# Mutating an antibody Fv against the FtsQ POTRA domain

The target is the POTRA domain of the cell division protein FtsQ from Alcanivorax borkumensis.

Target sequence: YPIRKVGVDGVTDVRRQQQIETALAALVREENYFSVPLEEIYQQSQGLSWVEEVSVRRQWPDTVVLTVEER

The binder is an antibody Fv.

Starting sequences: VH: EVQLQQPGPVLVKPGPSVKISCKASGFTFTDHHMHWVKQSHGKSLEWIGLVIPKTGNTYYNQQFKGKATLTVDTSSSTAYMDLNSLTSEDSAVYYCTRDDHDDGAFDVWGTGTTVTVSS VL: QIVLTQSPALMAASPGEKVTITCSVSSSNVDIDIHWYQQKSETSPKPWIYGTSNLVSGVPVRFSGSGSGTSYSLTISSMEAEDAATYYCQQNNFIPFTFGGGTKLEIK

Structure prediction before any mutation:
């Protein structure tokens, strides 16, 4: 069950959306539903200056979803 | 008007710890992440980590995990960095800085604190 | 981690010369912005250029920033004596956030 999809919700700026998606793609590359590093994904996202709050979840069988609250 | 004030130079012996303050004024402290940066003589700037004042959550450069502890006191708008187990390699100038919430650039820098660790 | 390599480490320029300082990024698979800081002797770094190409308010228009992918630059169209300083590039898209090694720019 390799990760095939990354979803990012709550980001209104196209450039910010692309930057997060690129970062997540790098973190999930060669990962599967059970091996995806949720804590690292959370840390990389929550540490960004424009992020107020973030949540990360897996969606069976092949998806990671990041929900972002912008500042 | 917008300022991050740090203490002046400190001279310390190897072994114990030092705690450096960073007093913010002129802005809403909880609107920005607070970062710490080390500048060694003859070396570039090294990012130590960040603290989120609203939550107290911290994220560290792996090189400084176990060396530095970052905290905040929101009631006094002050960030702190505690450096433990001091050695001569910890001798450096330490800056606190805030990020801009849009672009993430470090737009306000503290006055810097020179730490000298000598036997 | 993302390594930023600045070149040259040290240079000198005469008044009126064009100056270009480069910042190379270790990975082409990432989408980042590069920030630049100016630091003069015994002072804190000052924000100078943010988001690759935007001048911080008060920075002279002779400065510019550009780049994409793995290659970014800070350019001074005509060197002035007050531009002598050390310039650092920085990325803050990926933890750990990283700085370039610095370029010390001197006036001839």
């Amino acid at each position: 069950y390799p990760i095939r999809k990354v979803g990012v919700d709550g980001v209104t700026d196209v450039r910010r959306q692309q930057q997060i998606e690129t970062a997540l793609a790098a973190l999930v590359r060669e990962e599967n539903y059970f091996s995806v590093p949720l804590e690292e994904i959370y840390q990389q996202s929550q540490g960004l200056s424009w992020v107020e709050e973030v949540s990360v979840r897996r969606q069976w069988p092949d998806t990671v979803v990041l929900t972002v609250e912008e500042r | 008007e917008v300022q991050l004030q740090q203490p002046g130079p400190v001279l310390v012996k190897p072994g114990p710890s030092v705690k450096i303050s960073c007093k913010a004024s002129g802005f809403t402290f909880t609107d920005h992440h607070m970062h710490w940066v080390k500048q060694s003589h003859g070396k570039s700037l090294e990012w130590i980590g960040l603290v989120i004042p609203k939550t107290g959550n911290t994220y560290y450069n792996q090189q400084f995990k176990g060396k530095a502890t970052l905290t905040v006191d929101t009631s006094s708008s002050t960030a702190y960095m505690d450096l433990n187990s001091l050695t001569s390699e910890d001798s450096a100038v330490y800056y606190c800085t805030r990020d801009d919430h849009d672009d993430g650039a470090f737009d306000v820098w503290g006055t810097g604190t020179t730490v000298t660790v000598s036997s | 981690q993302i390594v930023l390599t600045q070149s040259p480490a040290l240079m000198a320029a005469s008044p009126g010369e064009k100056v270009t300082i480069t910042c190379s990024v270790s990975s082409s698979n990432v989408d980042i912005d590069i920030h630049w800081y100016q630091q003069k002797s015994e002072t804190s770094p000052k924000p100078w250029i943010y988001g690759t190409s935007n001048l911080v308010s008060g920075v002279p228009v002779r400065f510019s920033g550009s780049g994409s992918g793995t290659s970014y630059s800070l350019t001074i169209s005509s060197m002035e004596a007050e531009d002598a300083a050390t310039y650092y590039c920085q990325q803050n898209n990926f933890i750990p956030f990283t700085f370039g090694g610095g370029t010390k720019l001197e006036i001839k």

The site comprises two helical stretches (Arg15 to Leu27 and Tyr42 to Gly47), the Leu48 to Trp50 loop, strand residues Glu52 and Glu53, and loop residues Arg29 and Arg71. Target residues carry no prefix, while H: and L: mark the heavy and light chains, numbered sequentially rather than by an antibody scheme.

All structures and binding outcomes here are computed, not measured. Each mutant is made from and compared with the working design, the best one up to that point.

## Mutant 1

Next to the starting design, H:His101→Leu with L:Ile95→Tyr is predicted to bind far worse and is discarded. In CDR-H3, H:His101 pairs its backbone with that of Trp50 and rests against Arg71. In CDR-L3, L:Ile95 lies against Gln44 and hydrogen-bonds to it through its backbone. The bulkier tyrosine may crowd this helix, but the mutant cannot be placed reliably, so its contacts are unknown.

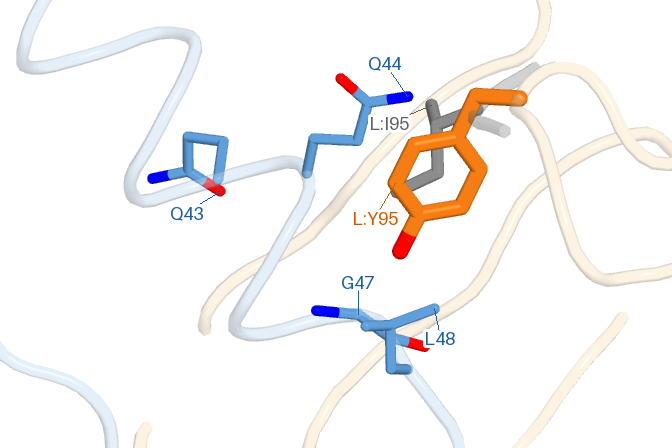
L:Ile95→Tyr near Gln43, Gln44, Gly47 and Leu48, with the old side chain gray, the new one orange and target residues blue. The close-ups each come from a single predicted structure, whose polar contacts are dashed; only those that persist from model to model count as bonds in the text.

## Mutant 2

Predicted affinity declines with H:His32→Tyr and H:Asp100→Ser, and neither is kept. H:His32 in CDR-H1 only grazes Arg71, while H:Asp100 in CDR-H3 bonds to Ser49 through its backbone. Serine could make the same bond, so the old contacts do not explain the decline, and the new binding mode is uncertain.

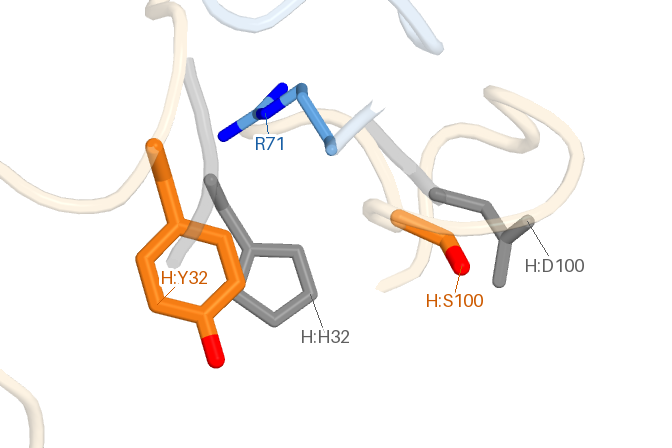
H:Asp100→Ser and H:His32→Tyr with target Arg71.

## Mutant 3

H:Asp99→Tyr with L:Asp31→Glu makes for a far worse predicted binder and is dropped. H:Asp99 in CDR-H3 sits against Ser49, and L:Asp31 in CDR-L1 forms a salt bridge with Arg15. No dependable complex emerges. An aromatic ring may be too large beside Ser49, and glutamate, though still acidic, has a different reach.

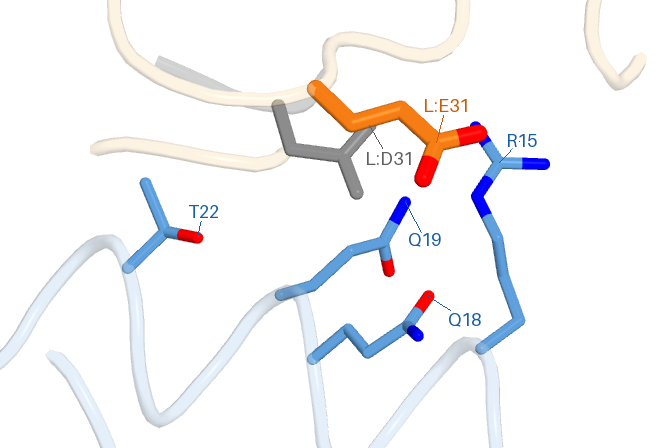
L:Asp31→Glu laid onto the earlier design's pose, near Arg15, Gln18, Gln19 and Thr22.

## Mutant 4

When L:Asn29→Gln and L:Ile95→Ser are applied, binding is expected to weaken sharply, so the working design stands. L:Asn29 in CDR-L1 merely brushes Thr22, whereas L:Ile95 rests on Gln44. Serine would cover less of that glutamine, a plausible cost, although the mutant's position is unresolved.

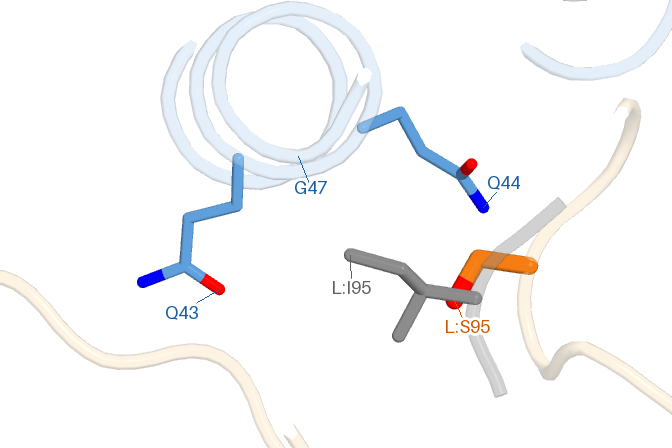
L:Ile95→Ser near Gln43, Gln44 and Gly47.

## Mutant 5

The mutant carrying H:Asp31→Ser and H:Gly104→Ala is predicted to bind far worse and is set aside. Both original residues hydrogen-bond through their backbones, H:Asp31 in CDR-H1 to Arg71 and H:Gly104 in CDR-H3 to Ser49. With no trustworthy complex to inspect, one possibility is that even a methyl group disturbs the loop shape that glycine allows.

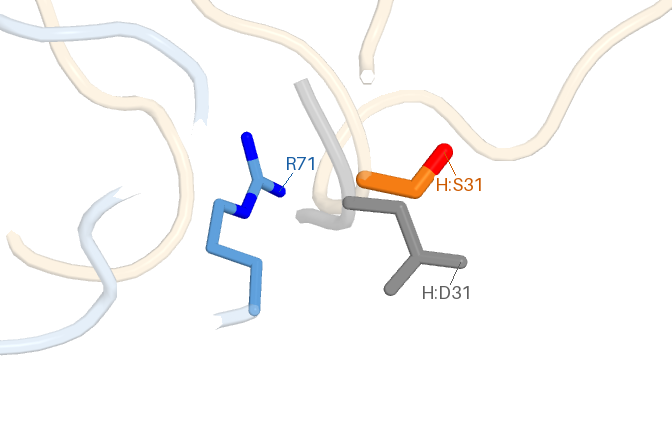
H:Asp31→Ser beside Arg71.

## Mutant 6

Predicted affinity falls steeply with H:His32→Tyr and L:Ile95→Asn, and both are rejected. The mutations alter the slight touch on Arg71 and the closer contact with Gln44, leaving the placement uncertain. The same tyrosine costs less in mutant 2, but its different partner there prevents assigning the loss to asparagine.

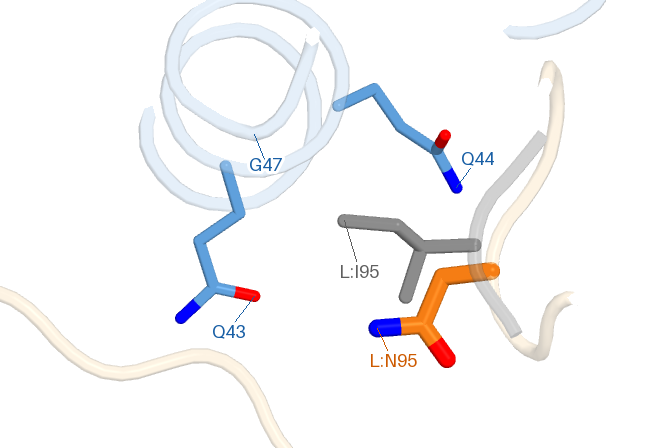
L:Ile95→Asn laid onto the earlier design's pose, near Gln43, Gln44 and Gly47.

## Mutant 7

H:Gly104→Ser with L:Asp31→Glu yields a much poorer predicted binder and is not retained. The backbone bond to Ser49 and the salt bridge to Arg15 cannot be followed in the poorly defined complex. Both glycine replacements and both mutants with this glutamate fare badly, suggesting tight geometry at these positions, though neither is changed alone.

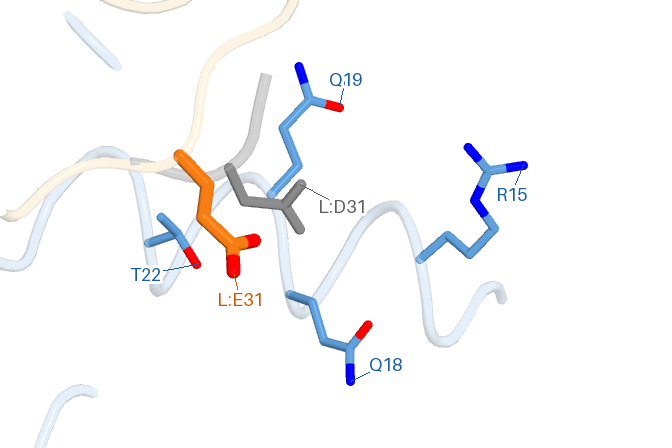
L:Asp31→Glu near Arg15, Gln18, Gln19 and Thr22.

## Mutant 8

With H:His33→Lys and L:Ile95→Gln, binding is expected to strengthen greatly, and this becomes the working design. Where H:His33 in CDR-H1 rests on Gly47, lysine contacts Leu48 and hydrogen-bonds to the backbone of Gln46, Leu48 and Val51. Its ammonium group plausibly suits the carbonyls at this helix end, despite the like charge of nearby Arg71.

L:Gln95 keeps both kinds of contact with Gln44 and adds hydrogen bonds to the side chain and backbone of Gln43. Glutamine may offer a reach and polarity that serine, asparagine and tyrosine do not match. Elsewhere, L:Val30 meets Thr22, and L:Asn93 shifts its bond from the Gln19 side chain to its backbone. Either mutation, or both, could account for the gain.

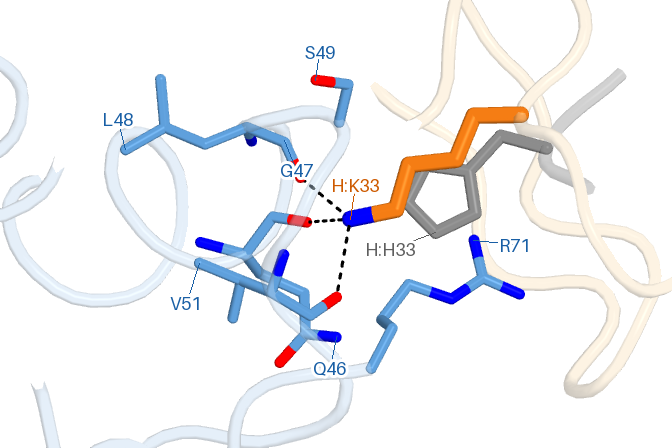
H:His33→Lys among Gln46, Gly47, Leu48, Ser49, Val51 and Arg71.

## Mutant 9

Next to the new working design, H:Thr30→Gln with H:Lys33→Gln is predicted to bind far worse and is discarded. H:Thr30 in CDR-H1 bonds to Arg71 through its backbone, and H:Lys33 engages the helix end. A neutral amide may hold those carbonyls less well, but no reliable structure confirms this.

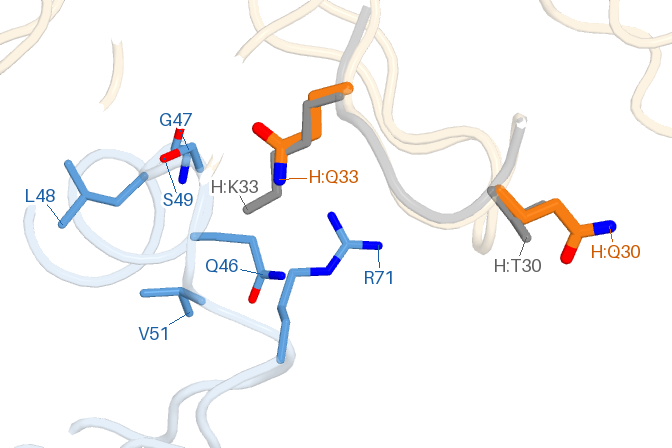
H:Lys33→Gln and H:Thr30→Gln laid onto the earlier design's pose, near Gln46, Leu48, Val51 and Arg71.

## Mutant 10

Predicted affinity drops heavily with H:Tyr59→Arg and L:Ile32→Leu, and neither is carried forward. In CDR-H2, arginine trades the tyrosine's contact with Gln43 and Gln46 for a salt bridge to Glu40. In CDR-L1, a faint touch on Thr22 gives way to a backbone bond from L:Leu32 to Arg15.

H:Leu50 gains contact with Gly47, and H:Asn57 bonds to Gln46. However, H:Asp102 exchanges its Arg16 salt bridge for a backbone bond, and L:Asn93 and L:Gln95 lose their bonds to the Gln19 and Gln43 backbones. The new polar contacts apparently do not repay these losses and that of the aromatic ring against the helix.

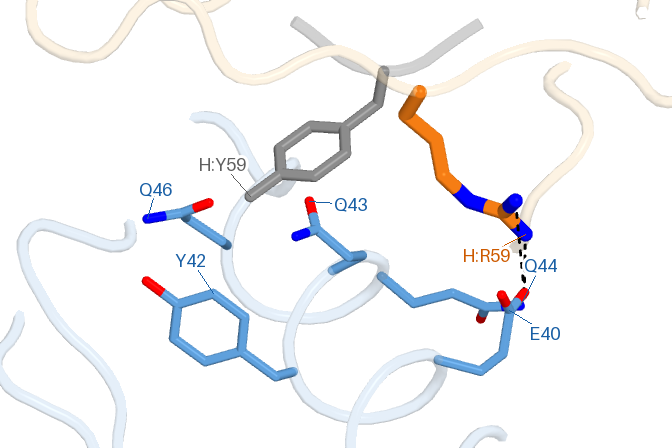
H:Tyr59→Arg near Glu40, Gln43 and Gln46.

## Mutant 11

H:Lys54→His with H:His101→Ser makes for a far weaker predicted binder and is dropped. H:Lys54 in CDR-H2 lies against Glu52 and forms a salt bridge with it, although close to Arg71, which H:His101 contacts. The new complex is indeterminate, but a mostly neutral histidine would probably forfeit the bridge, and serine offers Arg71 little surface.

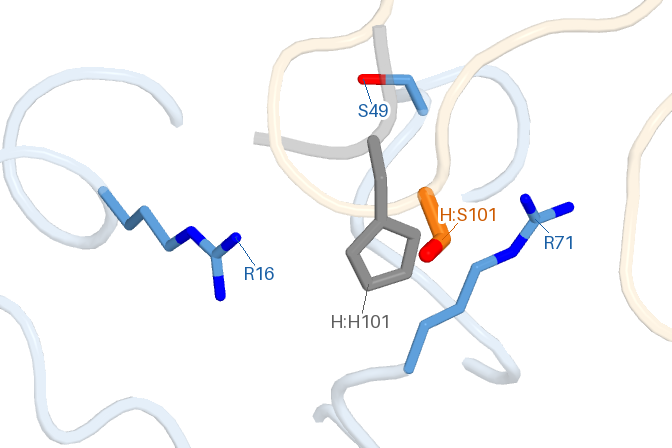
H:His101→Ser near Arg16, Ser49 and Arg71.

## Mutant 12

When H:Lys33→Val and H:Asp103→Asn are applied, binding is expected to weaken greatly, so the working design stands. H:Asp103 in CDR-H3 only skims Ser49. The mutant has no settled placement, but valine's side chain cannot donate the hydrogen bonds that lysine makes to the target backbone, a likely cost.

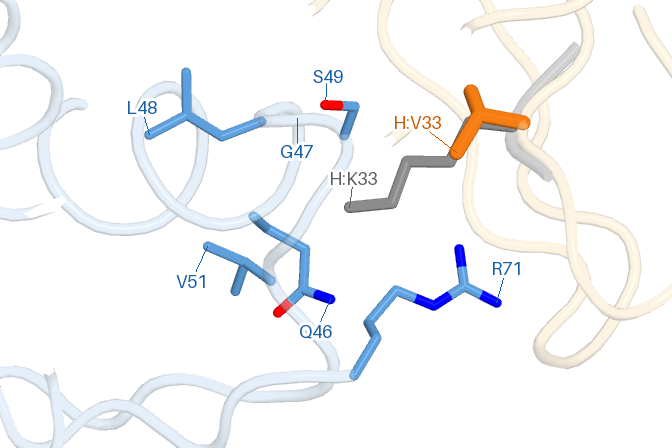
H:Lys33→Val laid onto the earlier design's pose, near Gln46, Gly47, Leu48 and Val51.

## Mutant 13

The mutant with H:Asp31→Glu and H:Leu50→Gln is predicted to bind far worse and is set aside. H:Asp31 bonds to Arg71 through its backbone, and H:Leu50 in CDR-H2 now has only marginal contact with Gly47. These contacts do not explain so large a loss, and the new ones are unresolved.

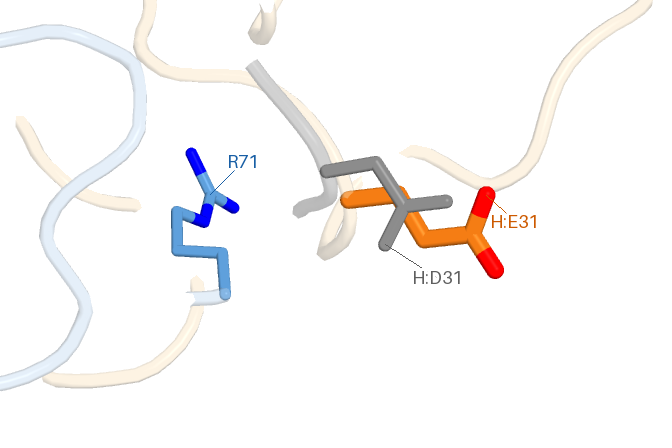
H:Asp31→Glu beside Arg71.

## Mutant 14

Predicted affinity declines steeply with H:Thr30→Gln and H:His32→Pro, and both are rejected. Both original residues meet Arg71, the threonine by a backbone bond and the histidine only lightly. Proline restricts the backbone and could distort CDR-H1, though no credible complex is available to show it.

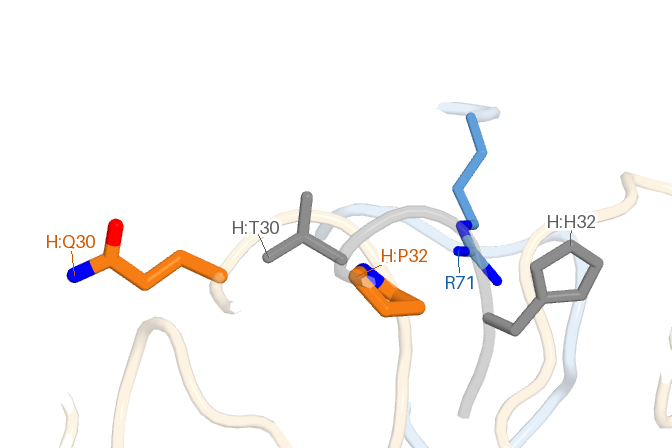
H:His32→Pro and H:Thr30→Gln beside Arg71.

## Mutant 15

H:Thr55→Arg with H:Asp102→Phe makes for a better predicted binder, which becomes the working design. H:Thr55 in CDR-H2 has no persistent target contact. Arginine reaches the acidic strand, forming salt bridges with Glu52 and Glu53, bonding to the Glu52 backbone and lying against Glu53. In CDR-H3, H:Phe102 gives up the aspartate's salt bridge with Arg16 and bonds to it through the backbone instead.

Meanwhile, L:Val30 moves from Thr22 to Ala23, L:Asp31 regains its Arg15 bridge and contacts Gln19, and L:Asn93 loses its bond to the Gln19 backbone. Charge pairing on the strand is an appealing explanation for the gain, but arginine's contribution is not isolated.

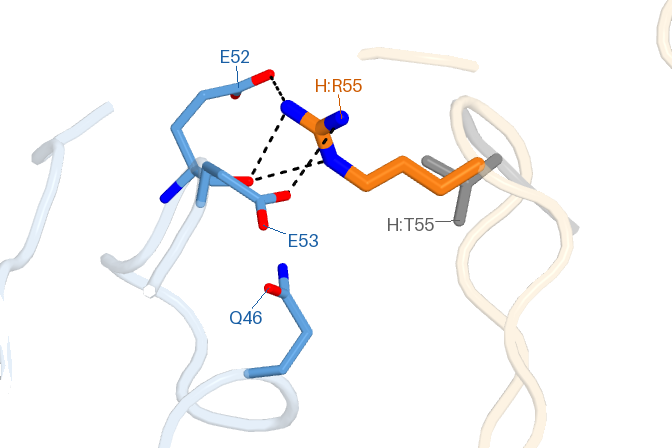
H:Thr55→Arg near Gln46, Glu52 and Glu53.

## Mutant 16

With L:Asp33→Glu and L:Gln95→Ala, binding is expected to weaken sharply, and neither is kept. L:Asp33 in CDR-L1 bridges to Arg15 and hydrogen-bonds to Gln19, an arrangement that a longer acid may upset. Alanine removes the amide that L:Gln95 presents to Gln43. The mutant's own contacts cannot be established.

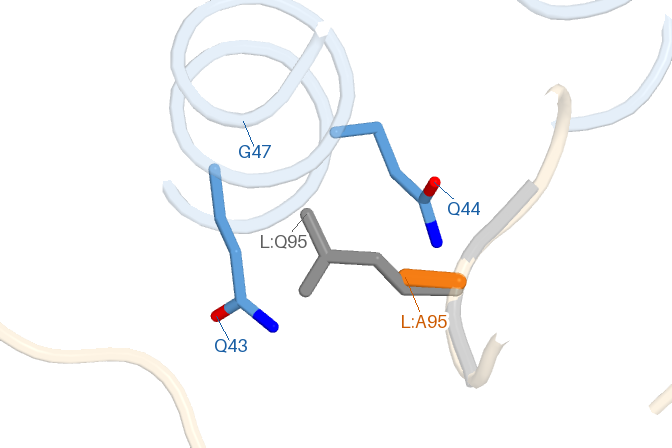
L:Gln95→Ala laid onto the earlier design's pose, near Gln43, Gln44 and Gly47.

## Mutant 17

Next to the working design, H:Lys33→His with L:Asp31→Leu is predicted to bind better, and both are carried forward. The restored histidine rests on Gly47 and bonds to its backbone, replacing the lysine's contacts with Gln46, Leu48 and Val51. Lysine is therefore dispensable in this background.

L:Leu31 loses the Arg15 salt bridge but extends the aspartate's contact with Gln19 and Thr22 to Arg15 and Gln18, and adds a backbone bond to Thr22. A nonpolar side chain may fit the aliphatic parts of these helix residues better than either acid, although histidine may share the credit. H:Arg55 also shifts its close contact from Glu53 to Gln46, and H:His101 regains its backbone pairing with Trp50.

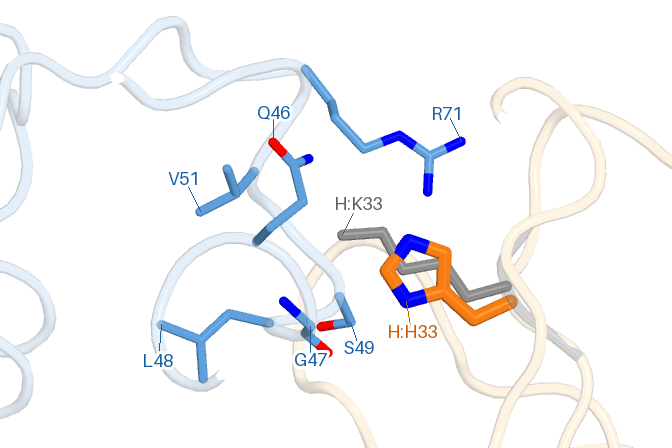
H:Lys33→His among Gln46, Gly47, Leu48, Ser49, Val51 and Arg71.

## Mutant 18

Predicted affinity is about unchanged with H:Asp103→Glu and L:Asn29→Asp, so the working design stands. Glutamate, like aspartate, only grazes Ser49. L:Asp29 replaces faint contact with Thr22 and Arg29 by a salt bridge to the target's Arg29. That gain may be offset by the loss of the backbone bonds from H:Asp100 to Ser49 and from H:His101 to Trp50.

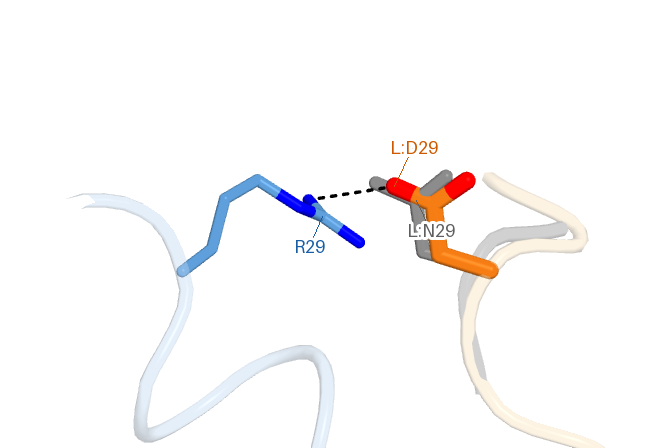
L:Asn29→Asp beside the target's Arg29.

## Final design and target preferences

Mutant 17 is the best design overall, with far better predicted binding than the start and a confidently modelled interface. Its net mutations are H:Thr55→Arg, H:Asp102→Phe, L:Asp31→Leu and L:Ile95→Gln.

Final sequences: VH: EVQLQQPGPVLVKPGPSVKISCKASGFTFTDHHMHWVKQSHGKSLEWIGLVIPKRGNTYYNQQFKGKATLTVDTSSSTAYMDLNSLTSEDSAVYYCTRDDHFDGAFDVWGTGTTVTVSS VL: QIVLTQSPALMAASPGEKVTITCSVSSSNVLIDIHWYQQKSETSPKPWIYGTSNLVSGVPVRFSGSGSGTSYSLTISSMEAEDAATYYCQQNNFQPFTFGGGTKLEIK

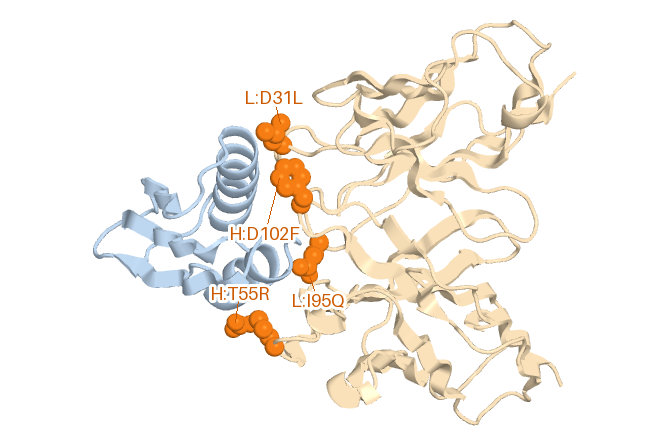
The final complex, with the target pale blue, the binder pale orange and side chains that differ from the start as orange spheres.

Because every mutant pairs two mutations, preferences at single positions are inferences. On the first helix, the predictions favor nonpolar side chains: L:Leu31 across Arg15, Gln18, Gln19 and Thr22, with L:Val30 on Ala23 and L:Phe94 spanning Ala23, Leu27 and Gln44. Beside them, the short acid L:Asp33 holds Arg15 and Gln19.

On the second helix, they favor the long amide of L:Gln95 at Gln43 and Gln44, the ring of H:Tyr59 over Gln43, Gln46 and Gly47, and histidine or lysine at H:33 to bond to the target backbone. The acidic strand suits basic residues, with H:Lys54 pairing with Glu52 and H:Arg55 with Glu53 in the final model. CDR-H3 holds Ser49, Trp50 and Arg16 mainly through its backbone, as H:Asp31 holds Arg71.

The predictions argue against replacing H:Gly104 or H:His101, altering H:30 to H:32, lengthening the acids at L:31 and L:33, or placing tyrosine or short side chains at L:95. They also give no reason to pursue peripheral salt bridges at the expense of existing surface contact and backbone hydrogen bonds.